Designing a nanobody against a YpoC-like protein

The target, a YpoC-like domain-containing protein from Anoxybacillus: MIVPKTFQHPLFFSADFIDTHTFQPFPMMMKHVPFYYDITQKEEPWQQKECALPAIFQLWEEEKRELAPLFAARQANKAKEGIVRGISYFLCALHWLNERAVSNVYEWEKEVQSLPLRPLNVVDRLSFIFVRPTLHHSFVQLDELFTELMKLFYKQMAQQKRD

The starting nanobody: DVQLQESGGGLVQAGGSLRLSCAASGSISSFFQAGWWRQAPGKEREFVARIWKSGSTYLADSVKGRFTISIDSAENTLALQMNRLKPEDTAVYYCFAQSSRAYWGQGTQVTVSS

Structure prediction before any mutation:
């Protein structure tokens, strides 16, 4: 798989090509390739947000179960890969809540600022996490962002059910 | 461990129909999702259709309007009804079911002759 320039952020990719020799059902490819569905435009989970977003929230819960002990044991140096996966899950879930794919990760701030549904101050909060991904504060803040995103999602689902 | 077994593949002329079935050792409707993928010779495996636990379905653009995915709760089977088959639909069809991990069937050959 060729990584487009708009996705070539060094936090997520060290090369412009990734060998995708194993395919797994949604959402499992996201654990191996950040932004897999957004880059490939496959399966279009942003058109299926009612079922797709809970799956991403579950991926984050699984990462949290692995990350929390690392911070508790002061082993933050082992947390980077899990936090980076969590950031990619958050960006996907945030865009998909707004029914669009992630299209630019390198200049993600402008794209996120344009999204109608987003956590308060998400750009500033996420910018800190991008710069300091292994700080305990970044883990706590990422989890708070996920919690706020989940609240936005379930509020929207309740409103759509009445409409 | 869940075991999946496909059936219903075969040879059919273009424009014809086939119905694939996938029997599961566990309750197929309890999985987060279930569906079908296919692989043509020399090509990568590609998504065909899924049914979510909620009952919502999604089909790949190449098969929308021609294929239908469903669960038969009485038989505990996942089905793929394939209508207006084209030679391009020739592939090995794999069913899958997903919970914390993915389970795959062995595959069933579908060959569509012109």
């Amino acid at each position: 798989m060729i990584v487009p320039k708009t996705f070539q952020h060094p936090l997520f990719f060290s090369a412009d090509f990734i060998d995708t020799h194993t395919f797994q059902p949604f959402p499992m490819m996201m654990k191996h390739v950040p932004f897999y569905y957004d880059i490939t435009q496959k399966e279009e989970p942003w058109q299926q947000k009612e079922c797709a977003l809970p799956a991403i929230f579950q991926l984050w819960e699984e990462e949290k179960r692995e990350l929390a002990p690392l911070f508790a044991a002061r082993q933050a140096n082992k947390a980077k890969e899990g936090i980076v996966r969590g950031i990619s899950y958050f960006l996907c879930a945030l865009h998909w809540l707004n029914e669009r794919a992630v299209s630019n990760v390198y200049e993600w701030e402008k794209e996120v600022q344009s999204l109608p549904l987003r956590p308060l101050n998400v750009v500033d909060r996420l910018s800190f996490i991008f710069v300091r991904p292994t700080l305990h504060h970044s883990f706590v803040q990422l989890d708070e962002l996920f919690t706020e995103l989940m609240k936005l999602f379930y509020k929207q689902m309740a409103q759509q059910k009445r409409d | 461990d869940v075991q999946l077994q496909e059936s219903g593949g075969g040879l059919v002329q273009a424009g014809g129909s086939l119905r694939l079935s996938c029997a599961a050792s566990g309750s197929i409707s309890s999985f987060f999702q279930a569906g079908w993928w296919r692989q043509a010779p020399g090509k990568e495996r590609e998504f065909v259709a899924r049914i979510w636990k909620s009952g919502s379905t999604y089909l790949a653009d190449s098969v929308k309007g021609r294929f239908t995915i469903s669960i038969d709760s009485a038989e505990n089977t996942l089905a793929l009804q394939m209508n207006r088959l084209k030679p391009e639909d020739t592939a090995v069809y794999y069913c899958f079911a997903q919970s914390s991990r993915a389970y795959w069937g062995q595959g069933t050959q579908v060959t569509v002759s012109s």

The site combines target loop residues F23, P25, F26 and K42 to E44 with helical residues including M28, Q47, Q48, C51 and A55. Numbering runs sequentially along each chain, without an antibody scheme. Every structure and binding effect here comes from computation, not experiment. Each mutant is built on and compared with the incumbent, the best design so far, and swaps always name nanobody residues.

Q: CDR3 residues S99 and R101 have no steady hold on the target. What does S99N/R101S do?

A: It is expected to hurt. Neither new residue finds a partner, while contacts shift elsewhere: the binder's W104 gains target F23, its E44 loses F23, and its Y58 loses target E43. The cause is unclear.

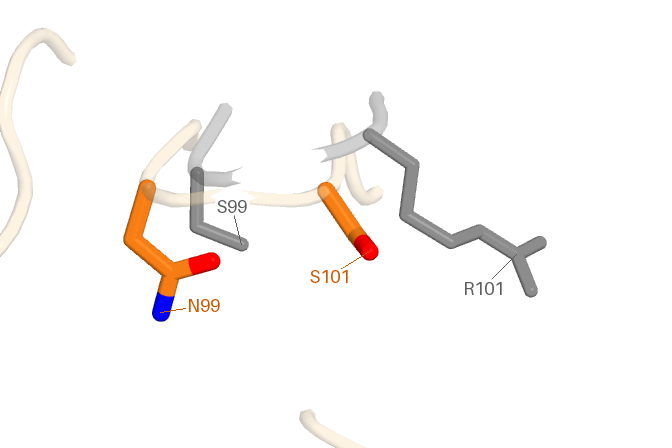
S99N/R101S, with no target residue near enough to draw; close-ups show old side chains in gray, new ones in orange and target residues in blue. In every panel, a dashed line is a polar contact in that particular model; the description keeps to bonds found in a majority of the models.

Q: S54 in CDR2 grazes target C51, F96 in CDR3 rests on target P25, and S100 has no steady contact. How does S54I/F96W/S100V fare?

A: By the model, it is far less likely to bind, and no reliable complex emerges. Tryptophan may crowd P25, but the three swaps cannot be separated.

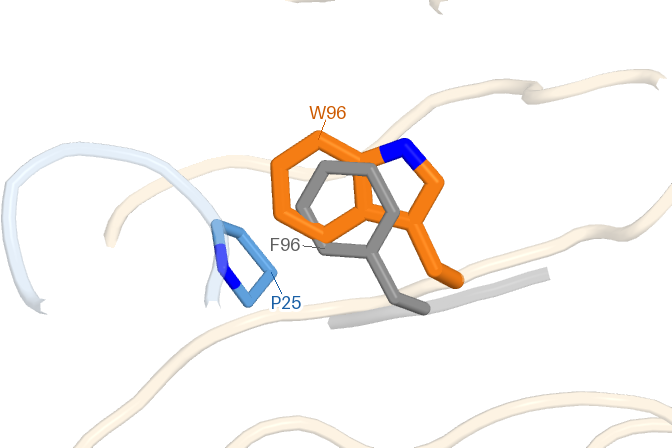
F96W beside target P25.

Q: In CDR1, F32 lies against target F26 and A55, and Q33 hydrogen-bonds to the F26 backbone. Q98 in CDR3 brushes target P25, F26 and M28. What about F32L/Q33F/Q98M?

A: Predicted affinity decreases sharply, and the model cannot place the nanobody with confidence. Phenylalanine cannot make the Q33 hydrogen bond, which makes that swap one suspect.

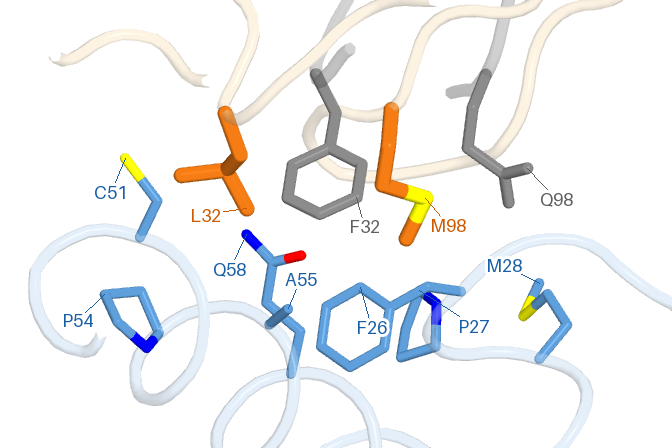
F32L and Q98M among target residues including F26, M28 and A55.

Q: Y58 in CDR2 packs against target E43 and Q48 and hydrogen-bonds to target E44. Q98 touches lightly, and S99 has no steady partner. What follows from Y58F/Q98N/S99N?

A: This mutant is expected to be a stronger binder and becomes the incumbent. F58 gives up the hydrogen bond but packs against all three target residues. N98 settles on target P25 and M28 and hydrogen-bonds to the F26 backbone, while N99 skims M28. The shorter amide at 98 may fit this loop better, though no swap can claim the gain alone.

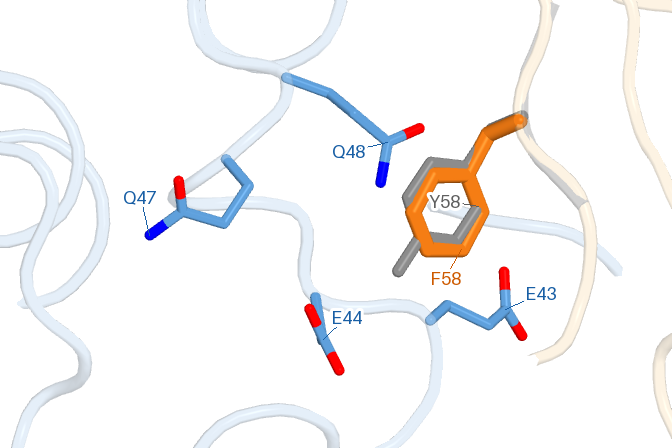
Y58F with target E43, E44, Q47 and Q48.

Q: Q33 bonds to the target's F26 backbone, and F96 covers target P25. What happens with Q33V/F96L?

A: The pair is expected to hurt badly, leaving no dependable binding mode. Valine removes a hydrogen-bonding group and leucine shrinks a packing surface, so either could be responsible.

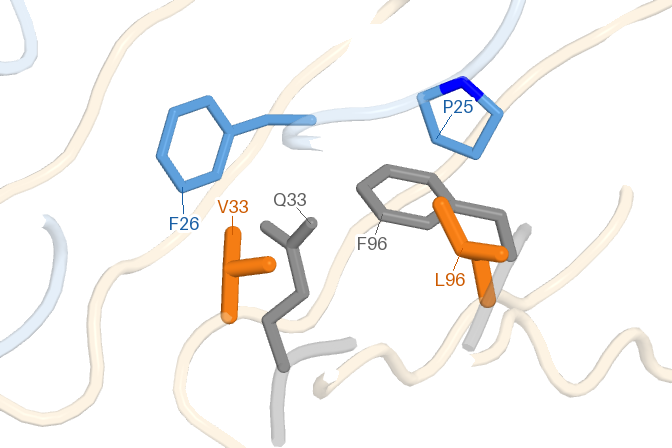
Q33V/F96L near target P25 and F26.

Q: F32 contacts target F26 and A55. W52 in CDR2 lies against target F26, Q48 and C51 and hydrogen-bonds to Q48. Where does F32L/W52L lead?

A: It is expected to be a much weaker binder, with no trustworthy placement. Removing both aromatic rings beside F26 may leave too little surface to grip it.

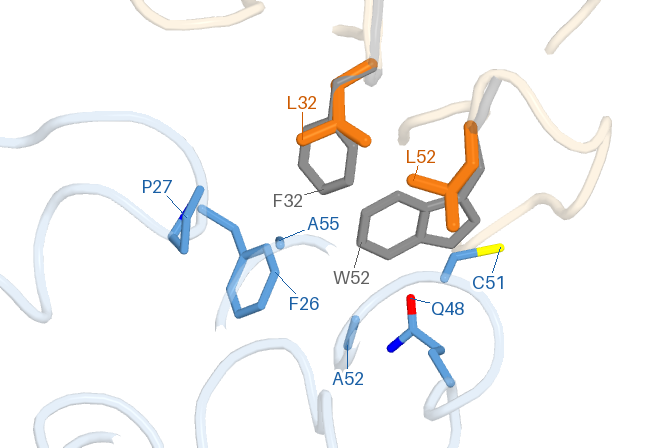
F32L/W52L laid onto the earlier design's pose, near target F26, Q48, C51 and A55.

Q: F96 sits on target P25. What does F96L do alone?

A: Predicted affinity increases, and the swap joins the incumbent. L96 still packs on P25, and F58 gains target Q47, although N98 loses its backbone bond and W104 leaves P25. Leucine may fit the proline more comfortably. The result also points to Q33V as the trouble in Q33V/F96L.

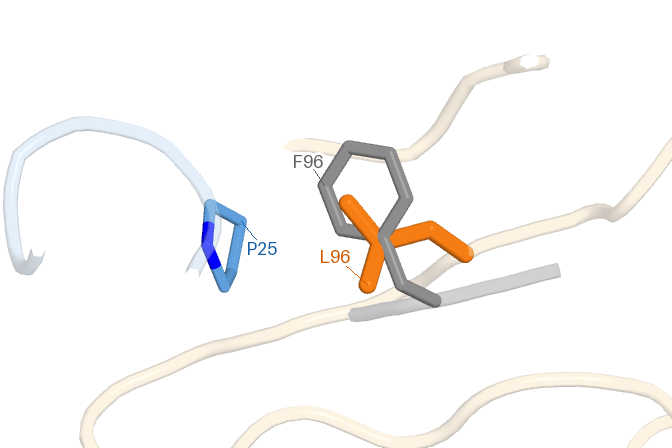
F96L against target P25.

Q: Q33 offers its amide to the target's F26 backbone. How about Q33I?

A: The model finds binding far less likely and settles on no convincing arrangement. Isoleucine, like the phenylalanine and valine tried here, cannot form a side-chain hydrogen bond, so the target backbone probably loses an important partner.

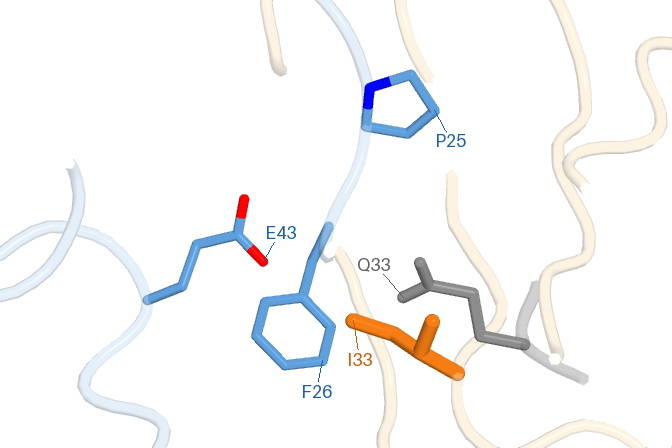
Q33I with target P25, F26 and E43.

Q: L96 packs against target P25. What comes of its isomer, in L96I?

A: Predicted affinity decreases steeply, and the docking becomes uncertain. Size and greasiness hardly change, so shape is the likely cause: isoleucine branches nearer the backbone than leucine or phenylalanine does.

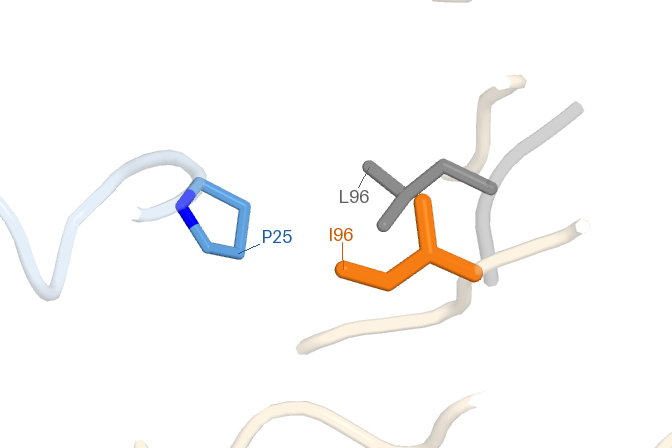
L96I beside target P25.

Q: F58 lies along target E44, Q47 and Q48. What is the effect of F58K?

A: It is expected to hurt. K58 forms a salt bridge with target E44 and a hydrogen bond to Q47. The binder's T57 backbone bonds to target Q48 and N98 regains its bond to F26, but R50 loses its bond to Q48. Exposed polar contacts compete with water and may not repay the loss of ring packing.

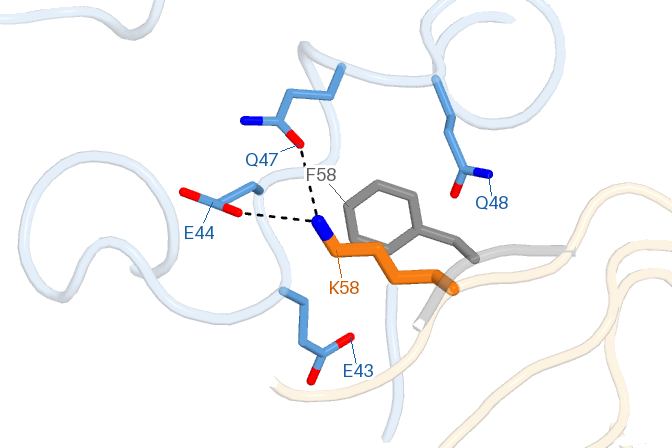
F58K among target E43, E44, Q47 and Q48.

Q: N98 rests on target P25. What does N98D bring?

A: Predicted affinity stays about the same, and the incumbent keeps N98. D98 only brushes target P25 and F26. Its similar size may explain why the charge is tolerated.

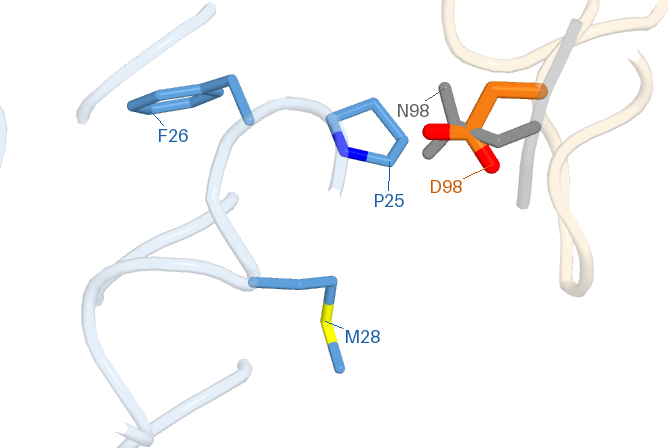
N98D near target P25, F26 and M28.

Q: S100 just reaches target M28. How does S100R turn out?

A: This mutant is expected to be a far weaker binder. R100 makes a salt bridge with target E62, and N98 recovers its bond to F26. However, F32 comes off target F26 and A55, and N98 stops packing on P25. Reaching E62 may pull the nanobody away from its hydrophobic contacts.

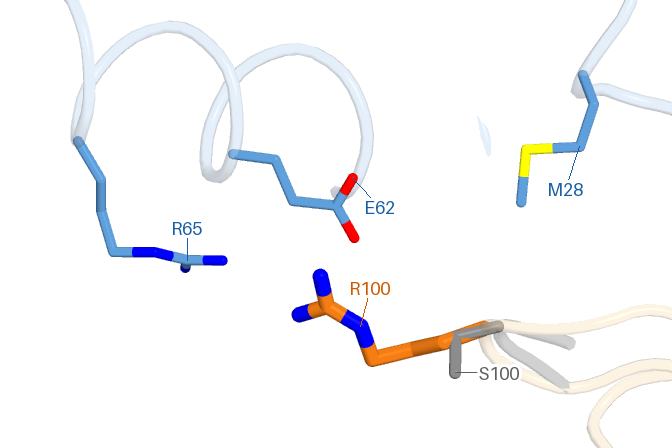
S100R with target M28, E62 and R65.

Q: W52 spans target F26, Q48 and C51, with a hydrogen bond to Q48. What about W52L alone?

A: It is expected to hurt greatly, and no credible complex is found. Leucine has neither the broad face nor the NH group of tryptophan, and both may matter. This swap could by itself account for the F32L/W52L result.

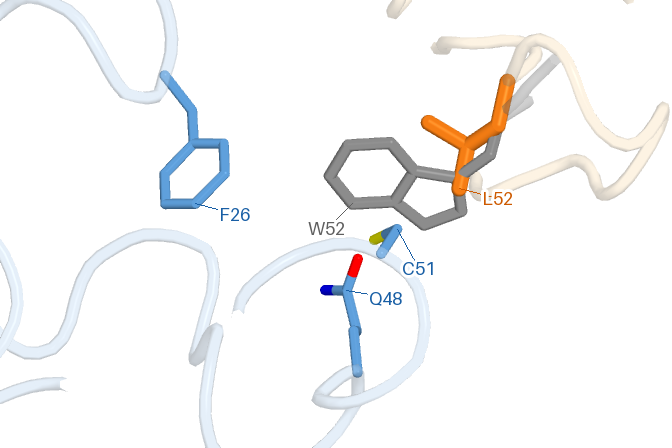
W52L facing target F26, Q48 and C51.

Q: Q33 bonds to the target's F26 backbone, and S100 grazes target M28. What do we get from Q33M/S100I?

A: Binding is much less likely, by the model, and the placement is unreliable. Methionine has roughly glutamine's length without its amide, which fits the pattern at 33, though S100I may contribute.

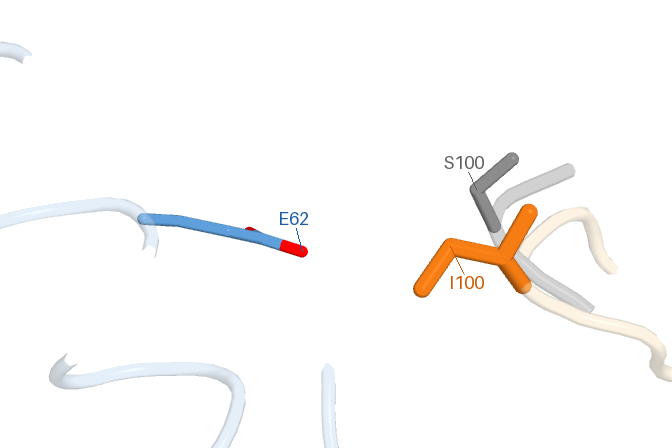
S100I laid onto the earlier design's pose, near target E62.

Q: F32 packs against target F26 and A55, while S54 skims target C51. What does F32L/S54N do?

A: The pair is expected to help, and both swaps enter the incumbent. L32 keeps A55 but releases F26, N54 lightly touches target E50 and C51, and N98 again bonds to the F26 backbone. A smaller residue at 32 may let the loops settle, but neither swap is isolated. The earlier mutants containing F32L probably suffered from their other swaps.

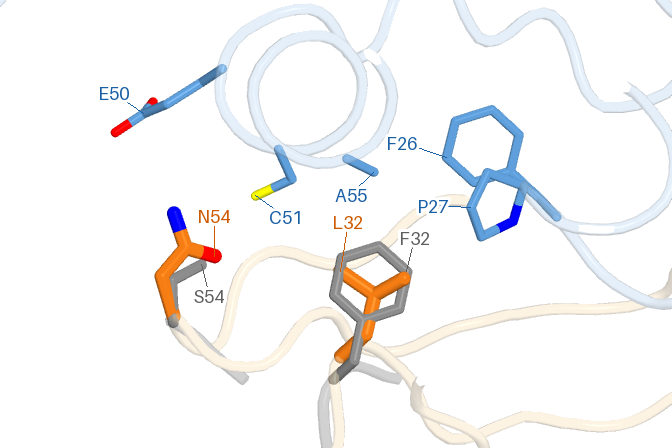
F32L/S54N with target F26, P27, E50, C51 and A55.

Q: N54 brushes target E50 and C51, and S100 brushes target M28. What changes with N54G/S100N?

A: Predicted affinity is essentially unchanged, so the incumbent stands. G54 has no steady contact, and N100 only grazes target M28 and E62. Such light contacts seem to matter little.

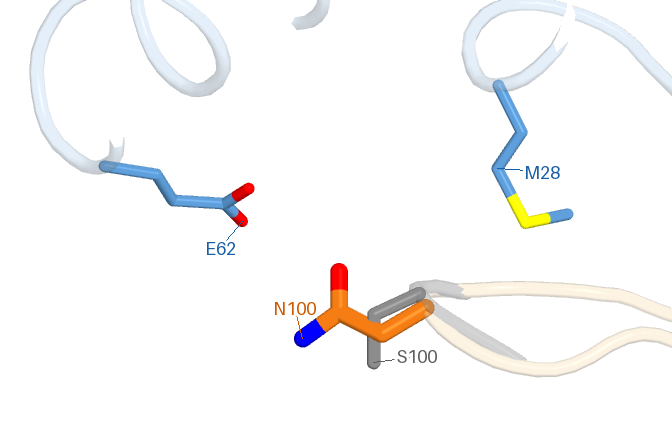
S100N near target M28 and E62.

Q: L96 lies on target P25, while N98 packs on target P25 and M28 and bonds to the F26 backbone. How does L96Y/N98S fare?

A: Predicted affinity decreases greatly. Both new residues pack on P25, but position 98 loses M28 and its hydrogen bond. L32 leaves target A55, the binder's E44 loses a salt bridge to target K42, W104 moves from target F23 to P25, and F58 gains target E43. A bulkier 96 and a shorter 98 may together shift the whole interface.

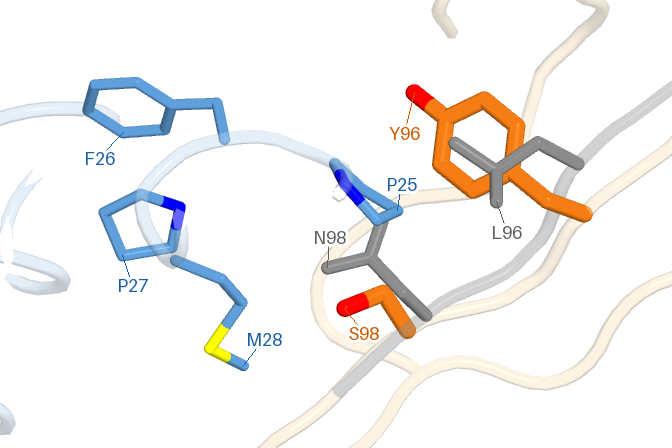
L96Y/N98S with target P25, F26, P27 and M28.

The best design carries F32L/S54N/Y58F/F96L/Q98N/S99N. It has a confidently modelled interface and is expected to be a far stronger binder than the start.

Its sequence: DVQLQESGGGLVQAGGSLRLSCAASGSISSFLQAGWWRQAPGKEREFVARIWKNGSTFLADSVKGRFTISIDSAENTLALQMNRLKPEDTAVYYCLANNSRAYWGQGTQVTVSS

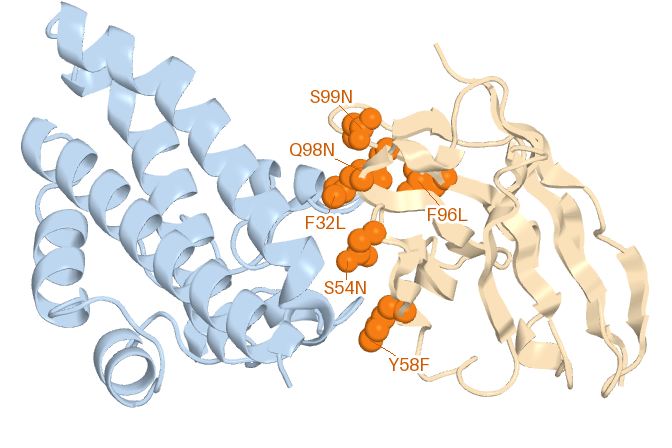
The final complex, with the target in pale blue, the binder in pale orange and the changed side chains as orange spheres.

What does this target want? The predictions favor glutamine at binder position 33 to meet the target's F26 backbone, and tryptophan at 52 across target F26, Q48 and C51. They favor leucine at 96 on target P25, over phenylalanine and especially isoleucine, and phenylalanine over lysine at 58 along target E44, Q47 and Q48. Leucine suits 32 beside target A55, and asparagine or aspartate suits 98.

Around this core, the binder's W37 and W104 cover target F23, A102 meets P25, F47 and R50 engage target E43, and the binder's E44 pairs with target K42, though none of these positions is varied here. The predictions argue against hydrophobic swaps at 33, leucine at 52, and salt bridges from 58 or 100 that come at the cost of packing.